Engineer: The target is an archaeal MPN domain-containing protein.

Target sequence: MSKMEKVNYHTKRYPKGSDMYTIKEHNGEKVSSPEAAAKVFQDAMVGLDNEREHFFCLSVNTKNGQKSLDIISIGSLNANIVHPREVFYAAISNRAAAIIVAHNHPSGDPNPSQNDVDISRKLMETSRIIGIELYDHIIFGPERFLSLKEQNLLM

Starting minibinder sequence: MSEEEKEFEKEMKEAKKRMKRLIDRMSEESLEKLLKILEEDEEEADEESETGIFFKMFKKLAKEKLKEMKQ

Folding the sequences together gives this model.
């Protein structure tokens, strides 16, 4: 089913007990829309356990070309588990001009919970402080996605 | 040193340059907020990990800049 031969993972050591690692994609392919971003994240789920929530950070350059796709967390997500420091560690380490974050819902229903909105708000606050723009937070399933930016929930 | 250690040191040197550029653009208020964020995780952080070393350096640079601004 999935092929692992070109996926580079774990190029950096991460905190003990975390599931953080890098999925390196082919460089430079542009991500210019929520649909394009969702496709990147949906493709990354191939070969991963769709019964668990995965939180991703996609670092992009100034021309919206992909630099690095990182998994930040695996498991039931909440604002206390998805810490801004891990997201922005990935962003700074990858020299991101901006980032797009995402997570899947195993149910396939991309509607955000309050916890999802709280995570997004915390990350947006941090992005403003650090000065690395957060373009969007994508919630997705295998066939559907929702852009929090398009829903005016990226605040 | 090993190739892995050389790679880490190279990455950390580049990250330090990026941290300095980010910090240099921050207001005093932003630096205080950054330090609060970085310190919220300290009791659960593995300070010997690459992530821990990274944020220890980021925190140090932010504190130094804030002290300069408050002179």
């Amino acid at each position: 089913m999935s092929k692992m031969e070109k996926v580079n993972y774990h190029t950096k050591r991460y905190p003990k007990g975390s599931d953080m690692y890098t999925i390196k994609e082919h460089n430079g392919e542009k991500v210019s829309s929520p649909e394009a971003a969702a496709k990147v994240f949906q493709d990354a789920m191939v070969g991963l356990d769709n019964e668990r929530e995965h939180f991703f950070c996609l670092s992009v350059n100034t021309k919206n070309g992909q630099k690095s796709l990182d998994i930040i967390s695996i498991g039931s997500l909440n604002a206390n588990i998805v810490h801004p420091r891990e997201v922005f560690y990935a962003a700074i380490s990858n020299r991101a001009a901006a980032i797009i974050v995402a997570h899947n819902h195993p149910s396939g229903d991309p509607n955000p919970s309050q916890n999802d909105v709280d995570i997004s708000r915390k990350l947006m606050e941090t992005s403003r402080i650090i000065g690395i723009e957060l373009y969007d937070h994508i919630i997705f399933g295998p066939e559907r996605f929702l852009s929090l930016k398009e829903q005016n929930l990226l605040m | 040193m090993s190739e892995e250690e050389k790679e880490f040191e190279k990455e950390m040197k580049e990250a330090k340059k990026r941290m300095k550029r980010l910090i240099d653009r921050m207001s005093e208020e932003s630096l205080e907020k950054l330090l609060k964020i970085l310190e919220e995780d300290e009791e659960e952080a593995d300070e010997e990990s690459e992530t821990g070393i990274f944020f220890k350096m980021f925190k140090k640079l932010a504190k130094e800049k804030l002290k300069e601004m408050k002179q």

Analyst: All structures and outcomes here are computed predictions, and none has been confirmed by experiment.

Engineer: The first candidate is M26Y, in the loop after the binder's first helix. How does it fare?

Analyst: The swap is computed to be unfavorable. Binder Met26 rests against target Ile130, and with tyrosine there the binder cannot be placed reliably. A flexible side chain may suit this aliphatic spot better than a rigid ring. The starting design remains the running best.

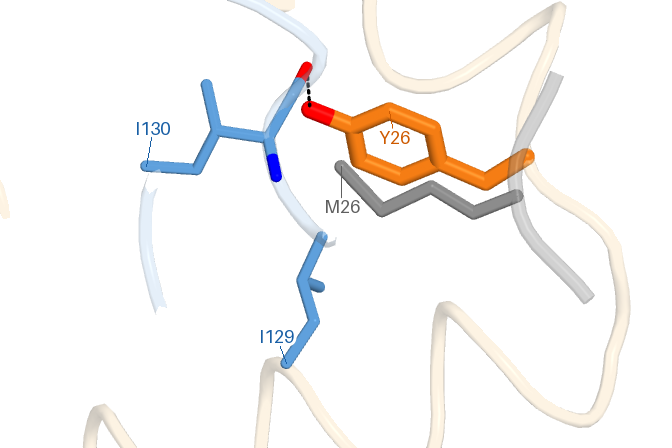
M26Y is shown near target Ile129 and Ile130, with the old side chain gray, the new one orange and target residues blue. Here and below, any dashes link polar atoms that lie close in one sampled model; the discussion ignores those that don't recur across predictions.

Engineer: What about F54L, in the binder's third helix?

Analyst: Predicted affinity falls, so the swap is dropped. Binder Phe54 lies against target Tyr89 and Ile92, while the leucine version has no dependable docking. Leucine is still hydrophobic, but this starting interface may need the ring's broader surface.

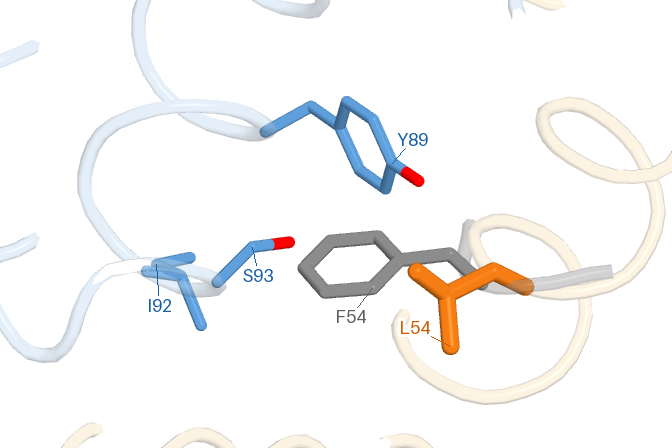
F54L is overlaid on the earlier design's pose, beside target Tyr89, Ile92 and Ser93.

Engineer: And F54K at the same position?

Analyst: That is predicted to be strongly deleterious. The binding arrangement becomes uncertain, plausibly because lysine brings a charge to where phenylalanine covers target Tyr89 and Ile92. Burying a charge without a partner is generally costly.

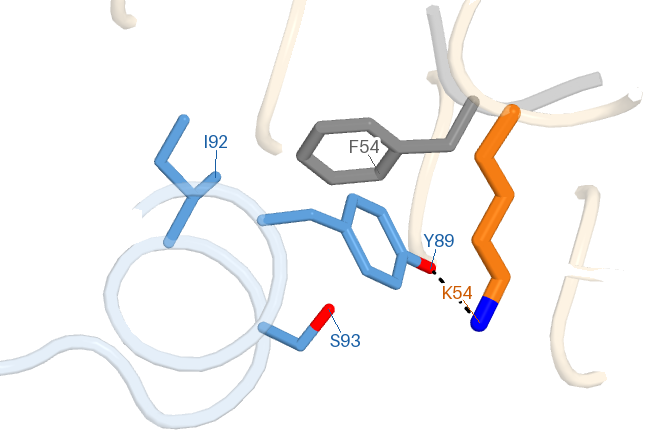
F54K appears with target Tyr89, Ile92 and Ser93.

Engineer: What does L34A/A45S/F54M do, across the second helix, the following loop and the third helix?

Analyst: The predicted effect is strongly negative, and the complex is no longer well defined. In the running best, binder Leu34 meets target Ile129 and Ile130, Phe54 meets target Tyr89 and Ile92, and Ala45 only grazes target Arg85. Weakening both hydrophobic patches could explain the drop, but no single swap can be blamed.

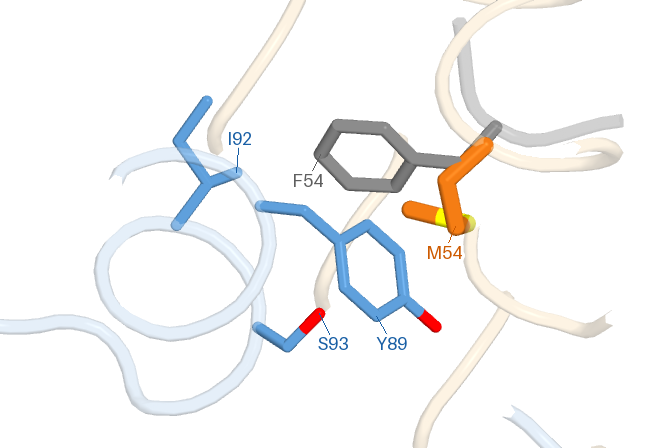
The F54M swap is shown beside target Tyr89, Ile92 and Ser93.

Engineer: How about M26Y/I37S, pairing the loop tyrosine with a serine in the second helix?

Analyst: Predicted affinity falls sharply, with no trustworthy placement of the binder. Besides altering the contact with target Ile130, this candidate replaces binder Ile37, which brushes target Thr126 and Ile129. M26Y alone costs less, suggesting that a small polar residue at 37 adds to the harm.

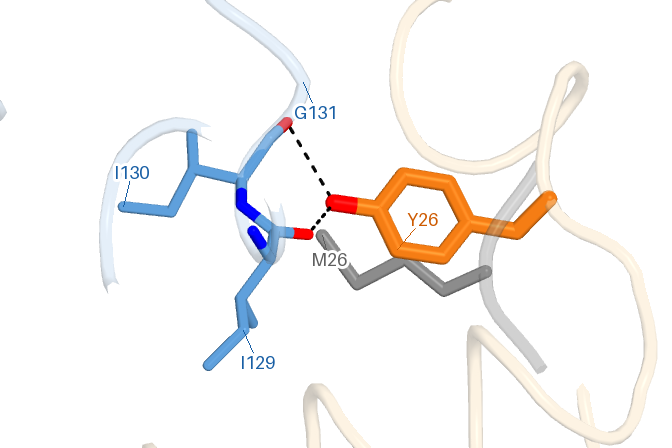
M26Y is drawn with target Ile129, Ile130 and Gly131.

Engineer: Next is L22A/E50K, in the first and third helices.

Analyst: It is computed to be highly unfavorable, and its geometry is uncertain. Binder Leu22 ordinarily nestles against target Ile92 and Ile132, which alanine may be too short to reach. Binder Glu50 skims target Lys12, Arg13 and Tyr89, so lysine there might be repelled by the positive charges. Either swap could be responsible.

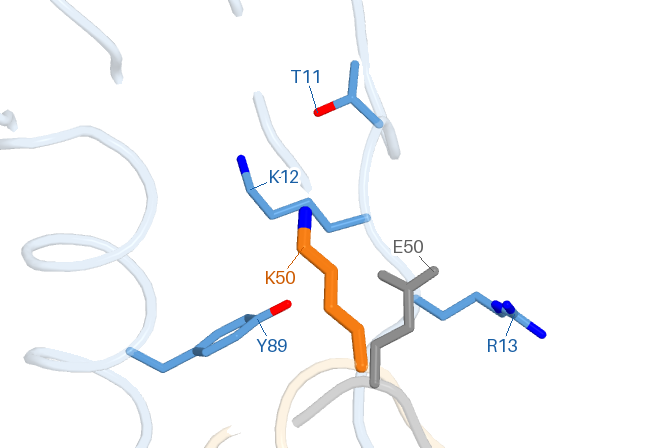
E50K is overlaid on the earlier design's pose, near target Thr11, Lys12, Arg13 and Tyr89.

Engineer: What happens with I37V alone?

Analyst: The predicted effect is negative. Valine, like isoleucine, only just reaches target Thr126 and Ile129. Elsewhere, binder Asp41 gains a backbone hydrogen bond with target Arg85, while binder Thr51 loses its packing against target Tyr89. The local contacts do not explain the decline, though a small shift of the binder might.

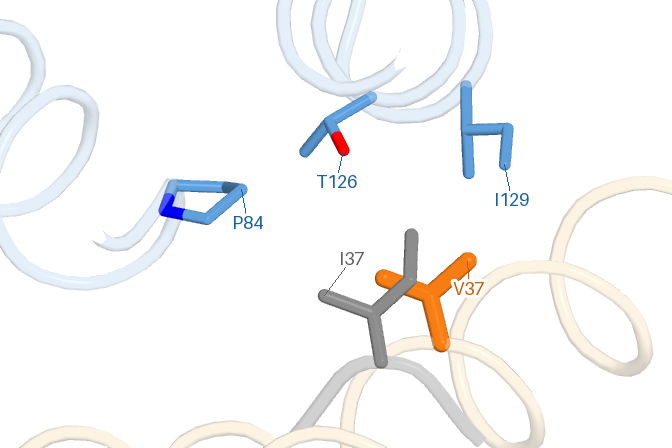
I37V is shown among target Pro84, Thr126 and Ile129.

Engineer: And I37D?

Analyst: Aspartate is predicted to be severely deleterious, leaving no clear binding mode. It would put a negative charge beside target Thr126 and Ile129. Together with the serine and valine candidates, this suggests that binder position 37 prefers a sizeable nonpolar side chain despite its light contact.

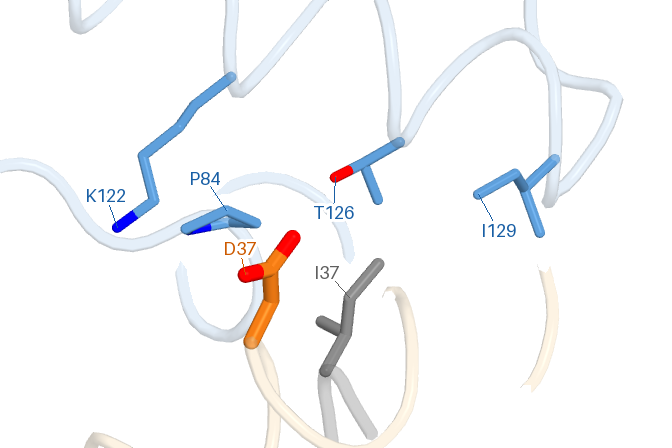
I37D appears beside target Pro84, Lys122, Thr126 and Ile129.

Engineer: How does E50L/F54Y do, with both swaps in the third helix?

Analyst: Predicted affinity falls steeply, so the starting design is still the running best. The new contacts cannot be read with confidence. The binder loses an acid near target Lys12 and Arg13 and adds a hydroxyl to the ring that meets target Tyr89 and Ile92. Both could be costly, but their effects are not separated.

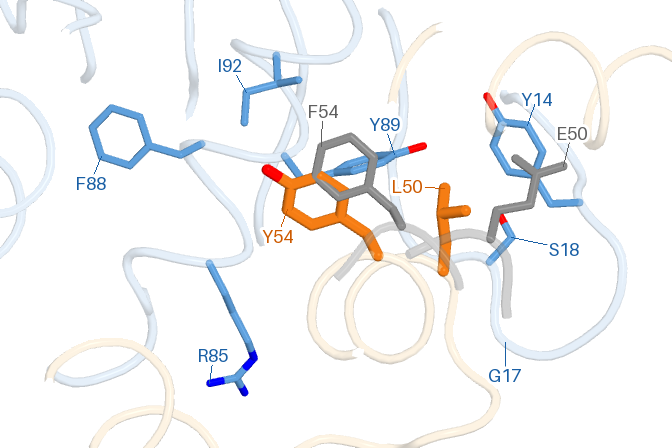
E50L/F54Y is shown with target residues including Tyr14, Arg85, Phe88, Tyr89 and Ile92.

Engineer: What about T51M, also in the third helix?

Analyst: It is computed to be strongly favorable and becomes the running best. Binder Thr51 packs only against target Tyr89, whereas methionine keeps that contact and extends to target Pro15, Met20 and Glu86. Its long, flexible, nonpolar side chain probably fills space between the target's loop and helix that threonine cannot reach.

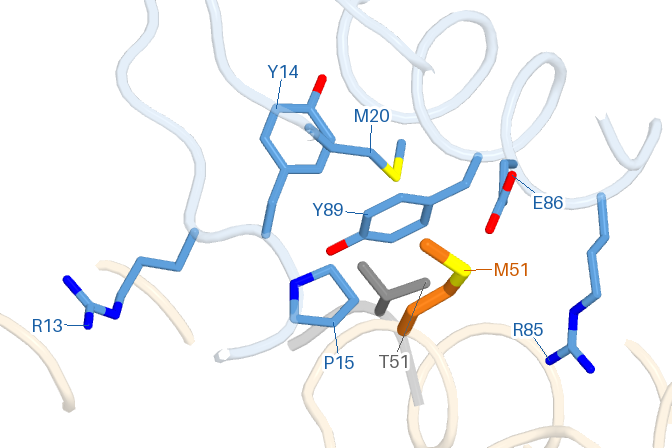
T51M is drawn with target residues including Pro15, Met20, Glu86 and Tyr89.

Engineer: With Met51 carried forward, what does I37V/F55S do in the second and third helices?

Analyst: The predicted effect is strongly negative. Binder Phe55 lies against target Arg85 and Tyr89, but serine scarcely reaches Arg85. Binder residue 37 moves from target Thr126 to Pro84, and binder Leu22 loses target Ile132. A new salt bridge from binder Glu40 to target Lys122 does not make up the difference. Losing the ring is a likely cost, though I37V is also unfavorable alone in the starting design.

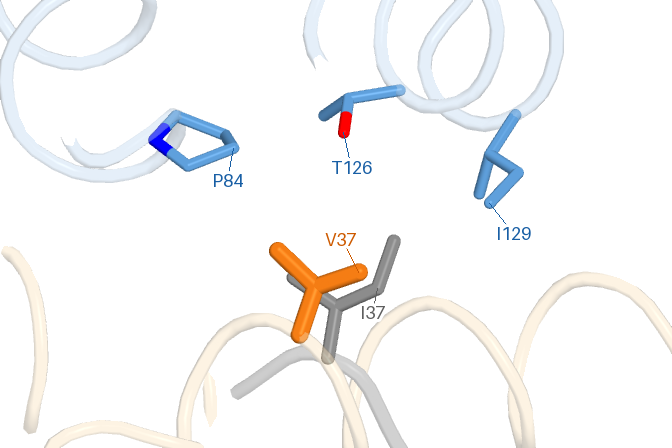
The I37V swap is shown near target Pro84, Thr126 and Ile129.

Engineer: And D41Q/F58L, in those same helices?

Analyst: This pair is predicted to be deleterious and is not kept. Binder Gln41, like the aspartate, packs and hydrogen-bonds with target Arg85. However, binder Leu58 fails to hold the contact that Phe58 makes with target Ile92, and binder Leu34 slips off target Ile130. Reduced hydrophobic coverage seems the likeliest explanation.

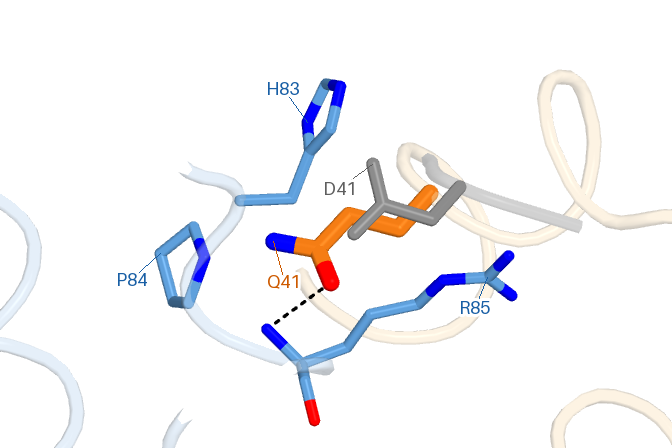
D41Q appears with target His83, Pro84 and Arg85.

Engineer: Next is E11M/F55Y, in the first and third helices.

Analyst: Predicted affinity rises, and both swaps join the running best. Binder Glu11 hardly meets target Thr11, whereas Met11 settles against target Arg13, Tyr89 and Ser93. Binder Tyr55 keeps the ring's packing with target Arg85 and Tyr89 and adds hydrogen bonds to their backbone. Binder Met51 also gains target Arg85, while binder Leu34 loses target Ile130. Either the added packing or the hydrogen bonds could underlie the gain.

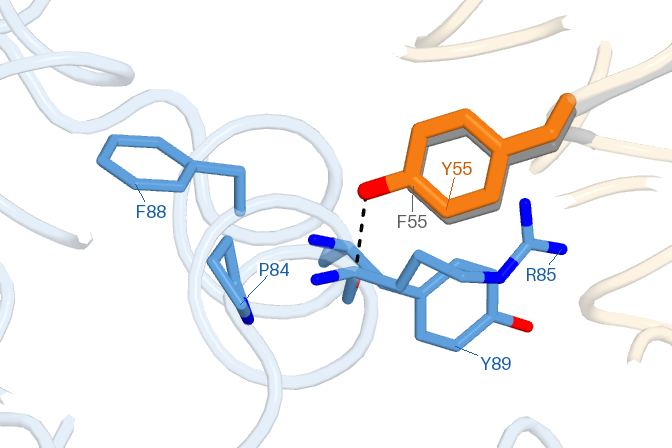
F55Y is shown beside target Pro84, Arg85, Phe88 and Tyr89.

Engineer: What comes of R18Y/D41W/E44D, in the first and second helices?

Analyst: The predicted effect is positive, making this the running best. Binder Trp41 spreads over target His83, Pro84, Arg85 and Thr126, where aspartate meets only Arg85. Binder Tyr18 retains arginine's packing with target Ile92 and Arg95, and restores a hydrogen bond to the target's Ala96 backbone seen in the starting design. Binder Asp44 merely grazes target Arg85.

Elsewhere, binder Met19 gains target Ile92 as binder Leu22 loses it, binder Ile37 gains target Ile129, and binder Met51 loses target Met20. Broader aromatic coverage plausibly helps, but the credit belongs to the set.

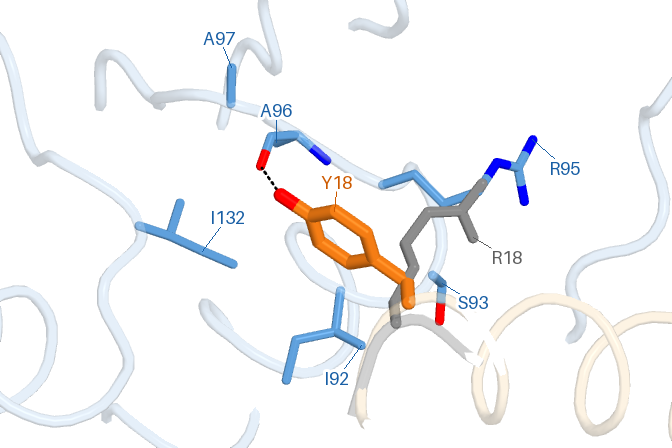
R18Y is drawn with target residues including Ile92, Arg95 and Ala96.

Engineer: How about E14S, in the first helix?

Analyst: It is predicted to be neutral, so binder Glu14 stays. That glutamate forms a salt bridge with target Arg95 in the starting design but has little contact with it in the running best. Serine makes a hydrogen bond to Arg95, which may offer little advantage over bonding with water.

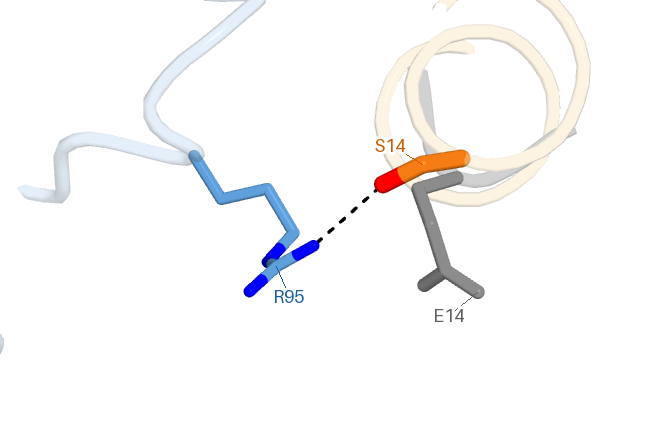
E14S is shown next to target Arg95.

Engineer: And E4D/F8L, near the start of that helix?

Analyst: Predicted affinity is essentially unchanged, and neither swap is kept. Binder Glu4 leans on target Arg13, while Asp4 instead packs and forms a salt bridge with target Lys12. Binder Leu8 gives up phenylalanine's faint contact with target Arg13 and Tyr89, and binder Met11 picks up target Ser93 again. These look like even trades at the rim.

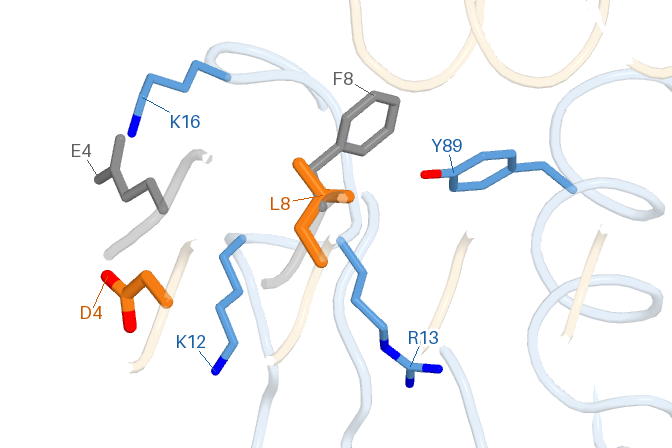
E4D/F8L appears with target Lys12, Arg13, Lys16 and Tyr89.

Engineer: What does L22I/W41F/F54L do, with a swap in each helix?

Analyst: The computed effect is neutral, so the running best stands. Each new side chain keeps its target partners: Ile132 for binder Ile22, His83 through Arg85 and Thr126 for binder Phe41, and Tyr89 and Ile92 for binder Leu54. The first helix gains packing with target Ser93, Arg95 and Ala96, while binder Met26, Lys33 and Leu34 leave the target's Ile129 and Ile130 patch. Since F54L alone is unfavorable in the starting design, the expanded interface or the accompanying swaps may cushion it here.

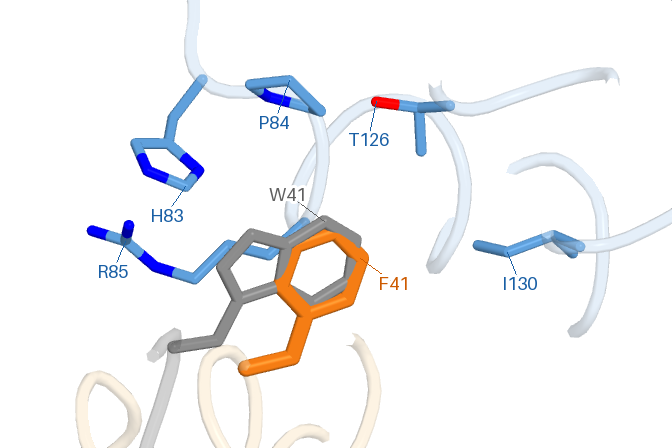
W41F is shown with target His83, Pro84, Arg85, Thr126 and Ile130.

Engineer: What about Y55F, returning that third-helix position to phenylalanine?

Analyst: Predicted affinity holds about level, and binder Tyr55 is retained. Phenylalanine loses the hydrogen bonds to the backbone of target Arg85 and Tyr89 but still packs against both. The ring therefore seems to matter more than the hydroxyl, which hints that Met11 supplies much of the gain from E11M/F55Y.

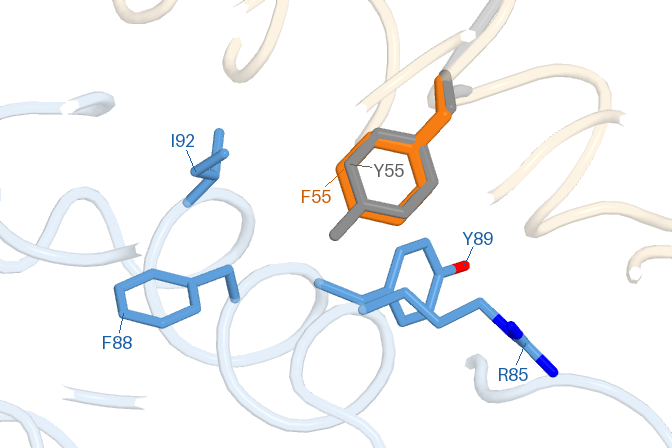
Y55F is drawn beside target Arg85, Phe88, Tyr89 and Ile92.

Engineer: Which design is best overall?

Analyst: It is the one carrying E11M/R18Y/D41W/E44D/T51M/F55Y. It is computed to be far more favorable than the start, and its interface is predicted with confidence.

Final sequence: MSEEEKEFEKMMKEAKKYMKRLIDRMSEESLEKLLKILEEWEEDADEESEMGIFYKMFKKLAKEKLKEMKQ

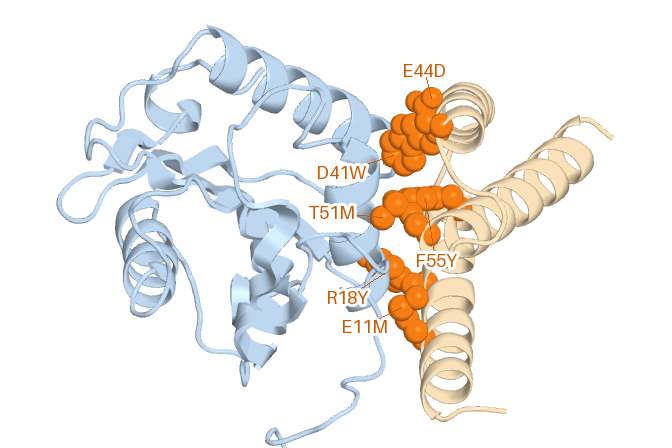
The whole final complex has the target in pale blue and the binder in pale orange, with side chains that differ from the start as orange spheres.

Engineer: What does this target want from a binder?

Analyst: The predictions favor broad nonpolar coverage of the target helix bearing Arg85, Tyr89 and Ile92. On the binder, the clearest gain comes from methionine at 51, reaching toward target Pro15. Beside it, they favor an aromatic ring at 55, with or without a hydroxyl, and phenylalanine at 54 and probably 58, although leucine at 54 is tolerated in one later combination. Methionine at 11 and aromatics at 18 and 41 are favored as parts of combined swaps.

The target's Ile129, Ile130 and Ile132 form another patch, which appears best served by binder Leu22, Met26, Leu34 and Ile37. The predictions argue against lysine at 54, aspartate or valine at 37, tyrosine at 26, and combinations that shrink hydrophobic contact residues to alanine or serine. New hydrogen bonds or salt bridges at the rim bring little predicted benefit, so well-fitted hydrophobic packing comes first.